# Designing a minibinder against a bacterial HTH hxlR-type domain-containing protein

The target was a bacterial HTH hxlR-type domain-containing protein, with this sequence: MKLRKEYTCPLEFIHDILRGKWKTVIMWQIYYRKNPSLSQLQKDIKGISQKILLEQLNELLEYKLVSKEKSLGYPLNVQYYITNDKGMKVIEALKIYQKLGEIYLDELKSISK

The starting minibinder had this sequence: GPGEIPTENVKLDIMEEFLTLMRNFAEEQGADYSELKTKYFDAFWEYAEENPELTQKELLEALEEYFQGFKEAVLAQQ

Co-folded model of the target and the binder:
């Protein structure tokens, strides 16, 4: 994403960063699962390929919403973390979205009964 | 090690390194070059998939070649 484009408001910028099917779900799983590895993330997120997961994570790393740590020992282990400031601000919003999602899903279950 | 076929975790770390190298170079050039980054990532990913017997050293050597190609392509667009 280019920093030179004009934006209607700061929210539009955040939407561009988090655009796509997977980024908010990836961030939620990193938060919920407490610092997962790449293979753990792929296992927990149905339908995502390793290639797409790496691309999405690289964008999240670029905007400092996520960070990673590598182990110094063997075997190599890479874990992903939500950043304390920017990443946690997204998580605070996603907590609200999770509650709203529960309401809609409960309504769908009531209709299907 | 470098003379061995990399584990899945090492291979994926190498793939992420390639993404990071391209991002850093594009930032140095003052633009994001998103389409070109996707083109070169797809090509390197496919190469690695088609050549599962590559050692870690050989995969890193290929990374250097693909990254050089990416840099040349970026500079050619300027």

Every structure you will meet here, and every verdict on whether binding rose, fell or held, was computed rather than measured.

## 1. Tryptophan 45 to glutamine

We evaluated tryptophan 45 to glutamine, and this binder was predicted to bind far more weakly than the reference, our best design so far, which here was the starting one. Trp45, on the binder's second helix, had rested against the target's Gln50, Lys51 and Leu54. With glutamine, the model could not place the binder reliably. A flexible polar side chain was presumably a poor substitute for that broad aromatic face.

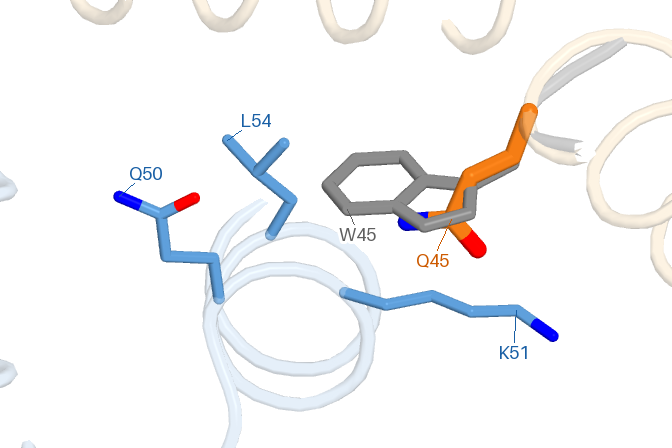
Tryptophan 45 to glutamine, overlaid on the reference pose by target Gln50, Lys51 and Leu54, with the old side chain gray, the new one orange and target residues blue. Each close-up shows one of several predicted models, with close polar atoms joined by dashes; the discussion ignores those that don't recur across predictions.

## 2. Arginine 23 to histidine

We checked arginine 23 to histidine in silico, and it looked like a downgrade. From the binder's first helix, Arg23 had hydrogen-bonded to both the side chain and backbone of target Asn58 and lain against Glu62. The variant gave no dependable arrangement. Histidine is shorter and usually neutral, so it probably could not reproduce those bonds.

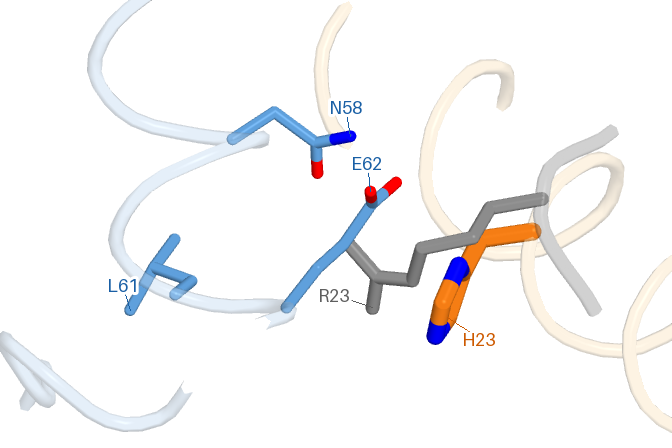
Arginine 23 to histidine, with target Asn58, Leu61 and Glu62.

## 3. Aspartate 42 to alanine

The predicted outcome for aspartate 42 to alanine, set against the reference, was a loss. Asp42, on the second helix, had a mixed neighborhood: a salt bridge to target Lys51, but a like charge nearby in target Glu55. Alanine could offer neither attraction nor repulsion, and the binder's placement became uncertain. The bridge seems to have been worth more than the repulsion cost.

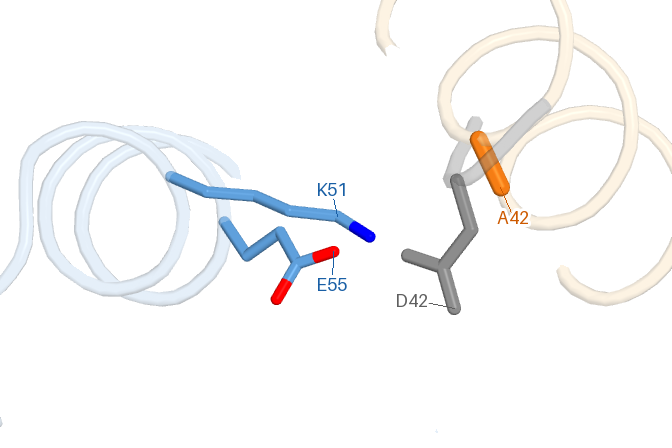
Aspartate 42 to alanine, with target Lys51 and Glu55.

## 4. Aspartate 42 to proline

What aspartate 42 to proline did, basically, was cut predicted binding sharply. Again there was no charge to pair with target Lys51, and no trustworthy complex emerged. Why a bigger drop than with alanine? Proline lacks the backbone hydrogen that helices rely on, so it may also have distorted the second helix.

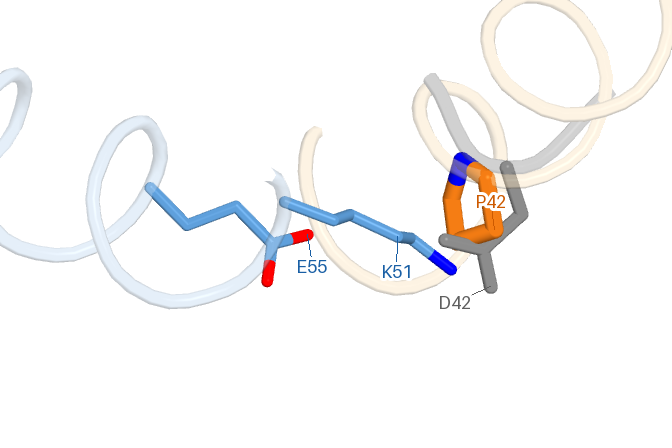
Aspartate 42 to proline, superimposed on the reference pose near target Lys51 and Glu55.

## 5. Leucine 19 to asparagine

With leucine 19 changed to asparagine, the binder's hold on the target was expected to loosen. Leu19, on the first helix, had nestled against target Leu54 and Asn58, and the variant's position could not be pinned down. Asparagine is roughly leucine's shape, but polar, which suggests that this spot needed a nonpolar surface facing Leu54.

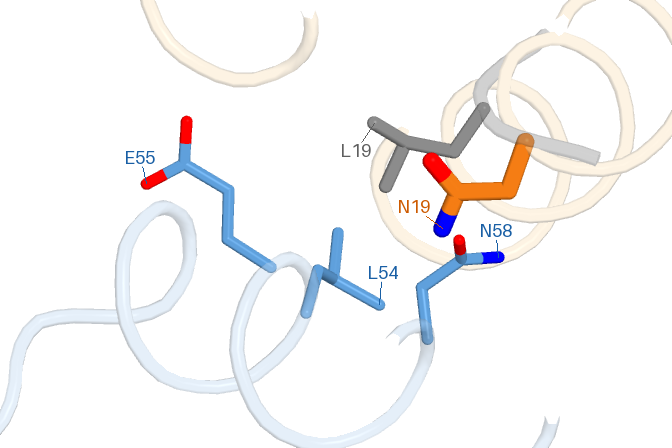
Leucine 19 to asparagine, overlaid on the reference pose by target Leu54, Glu55 and Asn58.

## 6. Leucine 12 to tyrosine

Predicted affinity for the leucine 12 to tyrosine variant stayed about the same. Leu12, on the first helix, had touched target Leu38 and Gln50, while tyrosine kept only Gln50.

Elsewhere, binder Thr20 gained a hydrogen bond to target Lys68, and binder Arg23 met target Leu61 but also neared the like-charged Lys68. Binder Glu8 lost its hydrogen bond to target Gln50, and binder Glu27 escaped the repulsion of target Glu62. These shifts may simply have cancelled, and we kept leucine.

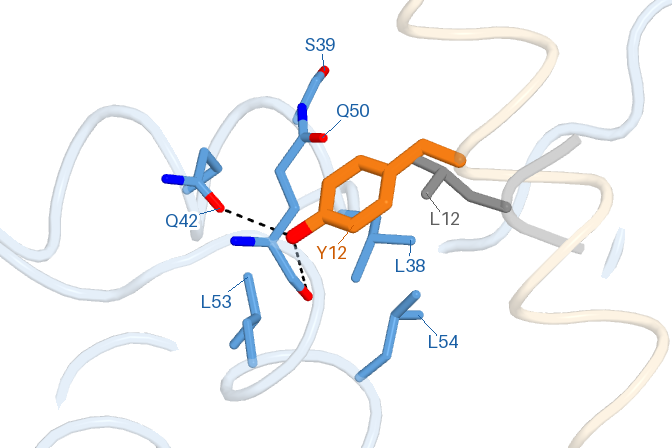
Leucine 12 to tyrosine, with target residues including Leu38, Gln50 and Leu54.

## 7. Leucine 12 to histidine

Next we evaluated leucine 12 to histidine, and this binder was predicted to bind much more weakly than the reference. Where leucine had sat against target Leu38 and Gln50, histidine left us no credible structure to inspect. Since tyrosine had been tolerated, a ring alone was unlikely to be the problem. Histidine's smaller, more polar ring may have offered too little hydrophobic surface.

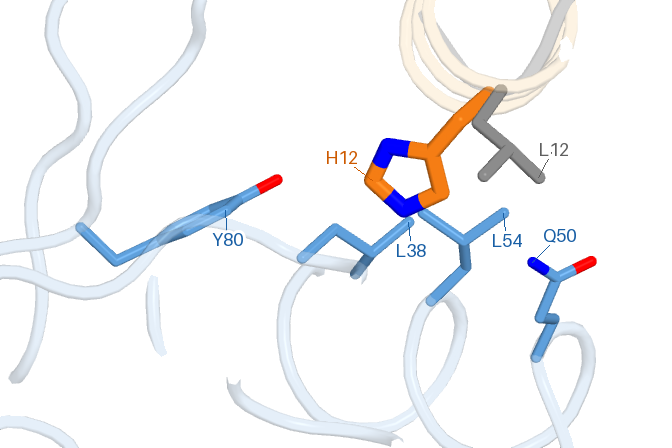
Leucine 12 to histidine, placed on the reference pose among target Leu38, Gln50, Leu54 and Tyr80.

## 8. Arginine 23 to glutamine

Checked in silico, arginine 23 to glutamine looked like a step down. Glutamine can donate hydrogen bonds, yet the model found no convincing fit to replace arginine's contacts with target Asn58 and Glu62. Taken with histidine, this hinted that polarity was not enough, and that arginine's reach and charged tip mattered.

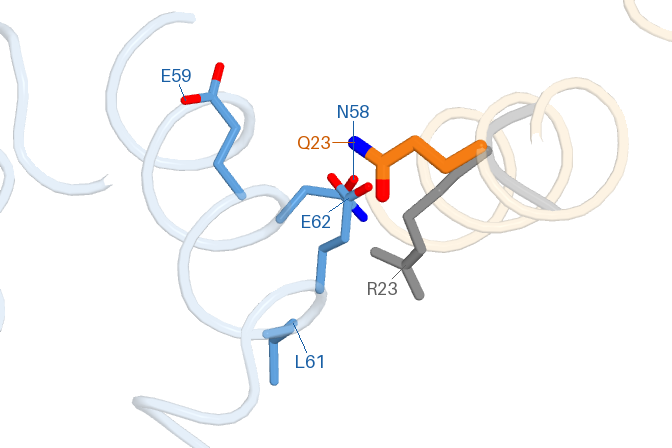
Arginine 23 to glutamine, overlaid on the reference pose by target Asn58, Glu59, Leu61 and Glu62.

## 9. Leucine 19 to arginine

For leucine 19 to arginine, the computed outcome relative to the reference was a heavy loss. Leucine's snug fit against target Leu54 and Asn58 gave way to an unresolved complex. Arginine probably compounded the problem we saw with asparagine, bringing both bulk and a full charge up against a hydrophobic residue.

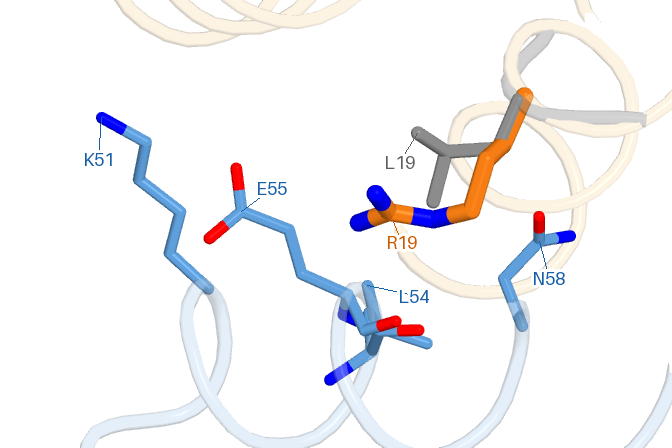
Leucine 19 to arginine, superimposed on the reference pose near target Lys51, Leu54, Glu55 and Asn58.

## 10. Leucine 63 to lysine

What leucine 63 to lysine did was boost predicted binding, and this variant became the reference. Position 63 lay on the binder's third helix, and neither residue made a lasting contact with the target.

The binder did shift, though. Its Thr20 hydrogen-bonded to target Lys68, and its Arg23 reached target Leu61 while nearing Lys68's like charge. Binder Glu27 moved clear of target Glu62, and binder Trp45 left target Leu54. Several of these changes had also appeared with Tyr12, without benefit, so the contacts did not really explain the gain.

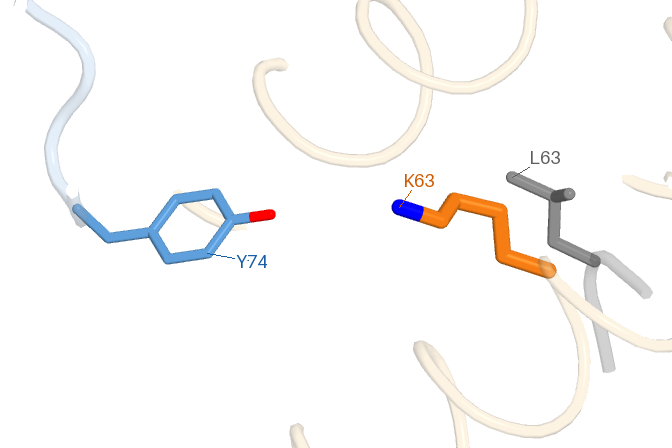
Leucine 63 to lysine, with target Tyr74.

## 11. Glutamate 16 to lysine

Once glutamate 16 was changed to lysine, the binder's hold was predicted to loosen drastically. Glu16, on the first helix, had lain against target Leu54 and Lys68 and formed a salt bridge with that lysine. The variant had no reliable docking position. Reversing the charge likely turned an attraction into a repulsion.

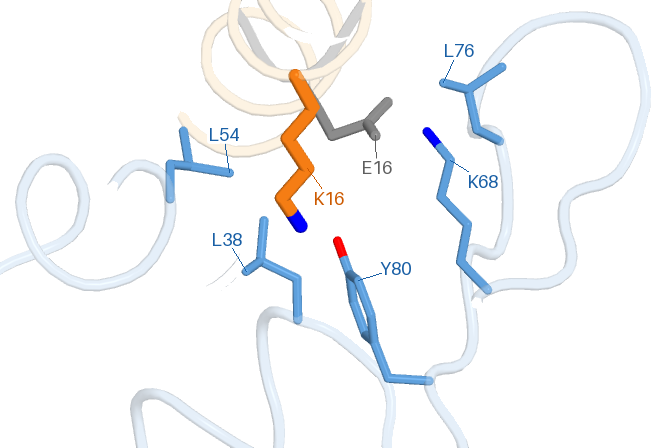
Glutamate 16 to lysine, overlaid on the reference pose by target residues including Leu54, Lys68 and Tyr80.

## 12. Tryptophan 45 to phenylalanine

Predicted affinity for the tryptophan 45 to phenylalanine variant went up, and it became the reference, with Lys63 retained. Tryptophan had by now been touching target Gln50 and Lys51, whereas phenylalanine met Lys51 and Leu54.

Binder Asn9 also reached target Ser39, binder Met15 met target Leu54, and binder Glu16 hydrogen-bonded to target Tyr80, although binder Glu35 lost a salt bridge to target Lys2. Perhaps the smaller ring preserved the hydrophobic contact while letting the first helix settle closer.

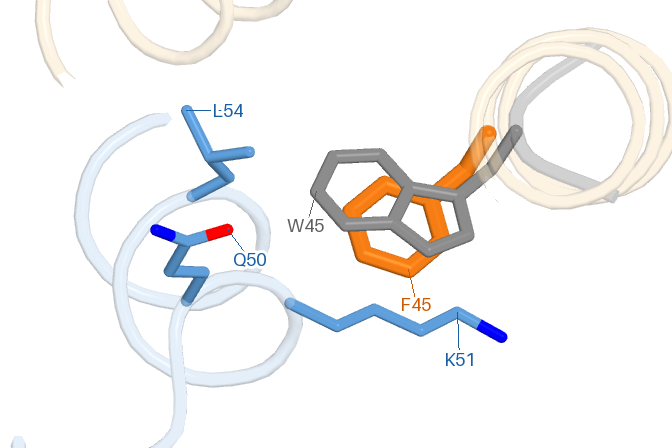
Tryptophan 45 to phenylalanine, with target Gln50, Lys51 and Leu54.

## 13. Leucine 19 to tryptophan

We then evaluated leucine 19 to tryptophan, and this binder was predicted to bind more weakly than the reference. Tryptophan kept leucine's contacts with target Leu54 and Asn58 and added Glu55, and binder Glu35 regained its bridge to target Lys2. So notice that more contacts did not mean a better design. They left the loss unexplained, though the large ring may have crowded a site suited to leucine.

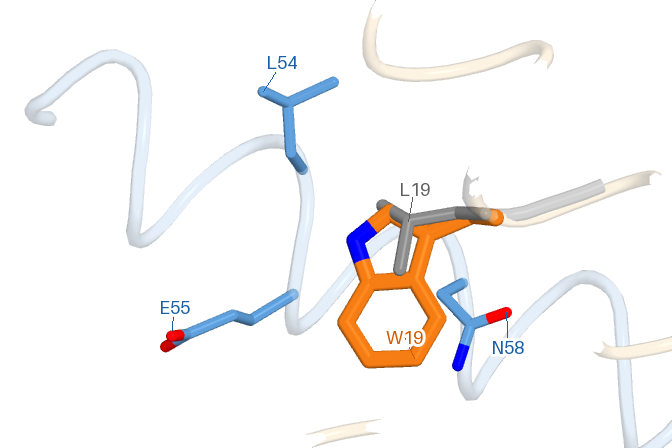
Leucine 19 to tryptophan, with target Leu54, Glu55 and Asn58.

## 14. Phenylalanine 45 to glutamine

We checked phenylalanine 45 to glutamine in silico, and it looked like a major downgrade. The ring had covered target Lys51 and Leu54, and without it the model again could not settle on a complex. Glutamine had now fared badly in place of both aromatics, strengthening the case for a nonpolar face here.

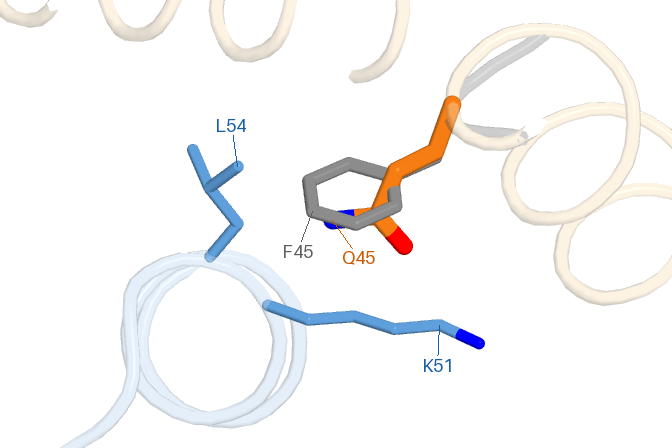
Phenylalanine 45 to glutamine, placed on the reference pose by target Lys51 and Leu54.

## 15. Glutamate 16 to tryptophan

The modelled outcome for glutamate 16 to tryptophan, compared with the reference, was a large loss. Glu16 had been tucked among target Leu38, Leu54, Lys68 and Tyr80, with a salt bridge to the lysine and a hydrogen bond to the tyrosine. The variant's placement was unreliable. Despite the leucines nearby, this site apparently called for a negative charge, which neither tryptophan nor lysine supplied, and the bulk may have hurt too.

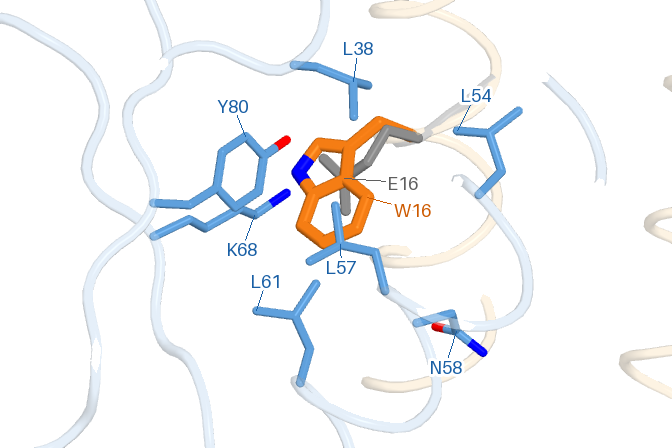
Glutamate 16 to tryptophan, overlaid on the reference pose among target residues including Leu38, Leu54, Lys68 and Tyr80.

## 16. Asparagine 9 to aspartate

What asparagine 9 to aspartate did was raise predicted binding, so it joined Lys63 and Phe45 in a new reference. Asn9, early in the first helix, had merely leaned on target Ser39. Aspartate hydrogen-bonded to Ser37 and to both the side chain and backbone of Ser39. A carboxylate is a strong acceptor, which plausibly suited these donors.

Binder Asp13 also picked up salt bridges to target Lys68 and Lys70. Binder Leu12 traded target Leu54 for Ser39, and binder Glu16 packed less against target Leu38 and Lys68.

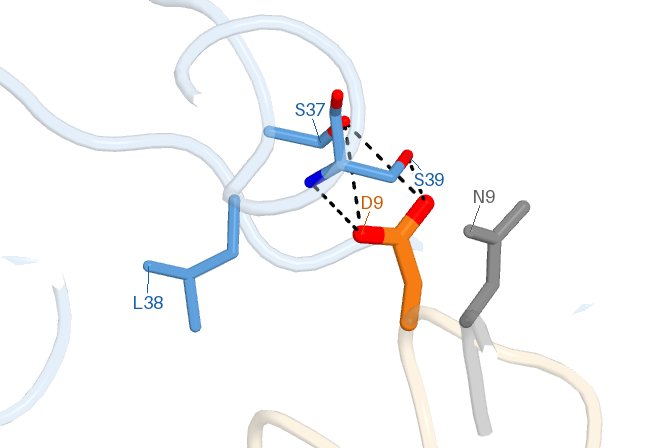
Asparagine 9 to aspartate, with target Ser37, Leu38 and Ser39.

## 17. Aspartate 42 to glycine

With aspartate 42 changed to glycine, the binder's grip was expected to slacken. Aspartate had packed against target Lys51 and formed a salt bridge to it, but glycine only grazed it, and binder Glu46 lost its own bridge to that lysine. As with alanine and proline, losing the charge was the likely cost, and glycine may also have made the helix floppier.

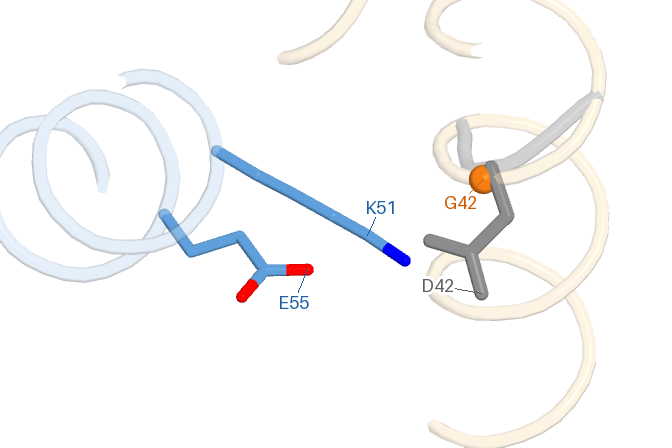
Aspartate 42 to glycine, with target Lys51 and Glu55.

## 18. Phenylalanine 41 to glutamate

Predicted affinity for the phenylalanine 41 to glutamate variant went down. Phe41, on the second helix, had spanned target Lys51, Leu54 and Glu55, and glutamate held no persistent contact at all. Binder Asp9 gained a hydrogen bond to the backbone of target Leu38, but binder Asp32, Phe45 and Glu46 lost their links to target Met1, Gln50 and Lys51, respectively. A charged group was presumably ill suited to covering Leu54, especially beside Glu55.

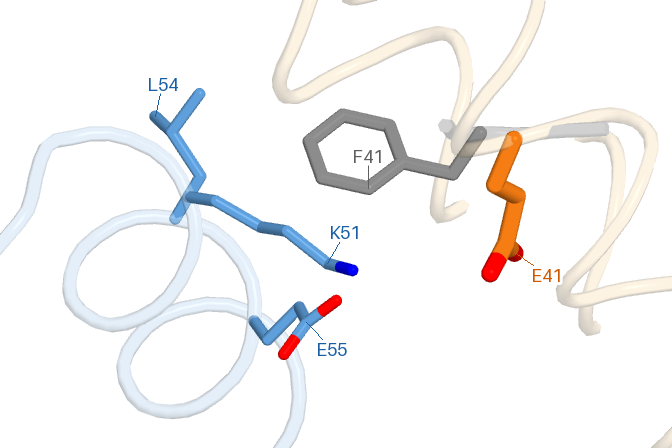
Phenylalanine 41 to glutamate, with target Lys51, Leu54 and Glu55.

## The final design

The best design overall carried asparagine 9 to aspartate, tryptophan 45 to phenylalanine and leucine 63 to lysine. It was predicted to bind far better than the starting design, with a confidently modelled interface.

Its sequence was: GPGEIPTEDVKLDIMEEFLTLMRNFAEEQGADYSELKTKYFDAFFEYAEENPELTQKELLEAKEEYFQGFKEAVLAQQ

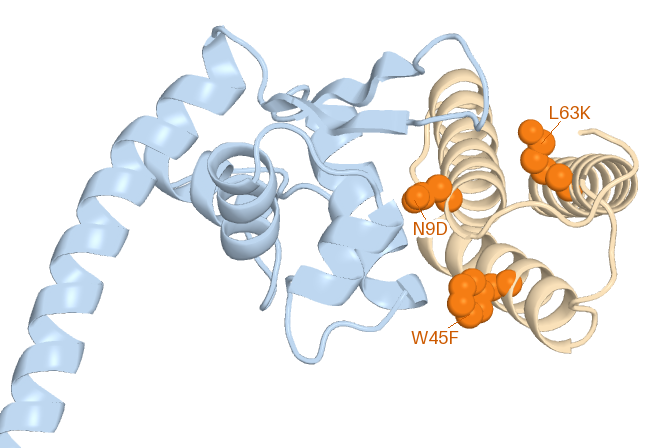
The whole final complex, with the target pale blue, the binder pale orange and the side chains that differ from the start as orange spheres.

## What this target wants from a binder

So what did the predictions favor? First, hydrophobic cover of the right size around target Leu54: leucine at binder position 19 and phenylalanine at 41 and 45. Binder position 12, beside target Gln50, accepted leucine or tyrosine.

Second, they favored precisely placed polar groups. Binder Glu16 paired with target Lys68, and binder Asp42 with target Lys51, supported by binder Asp13, Glu17 and Glu46, which were never mutated. Aspartate at binder position 9 suited target Ser37 and Ser39, and arginine at 23 suited target Asn58. Lysine at binder position 63 helped for reasons that remained unclear.

Finally, the predictions argued against polar or charged replacements at binder positions 19, 41 and 45, histidine at 12, and shortening Arg23. They also disfavored giving up the acids at 16 and 42, putting proline in the second helix, and using tryptophan at 19 or 45, where a smaller hydrophobic side chain did better.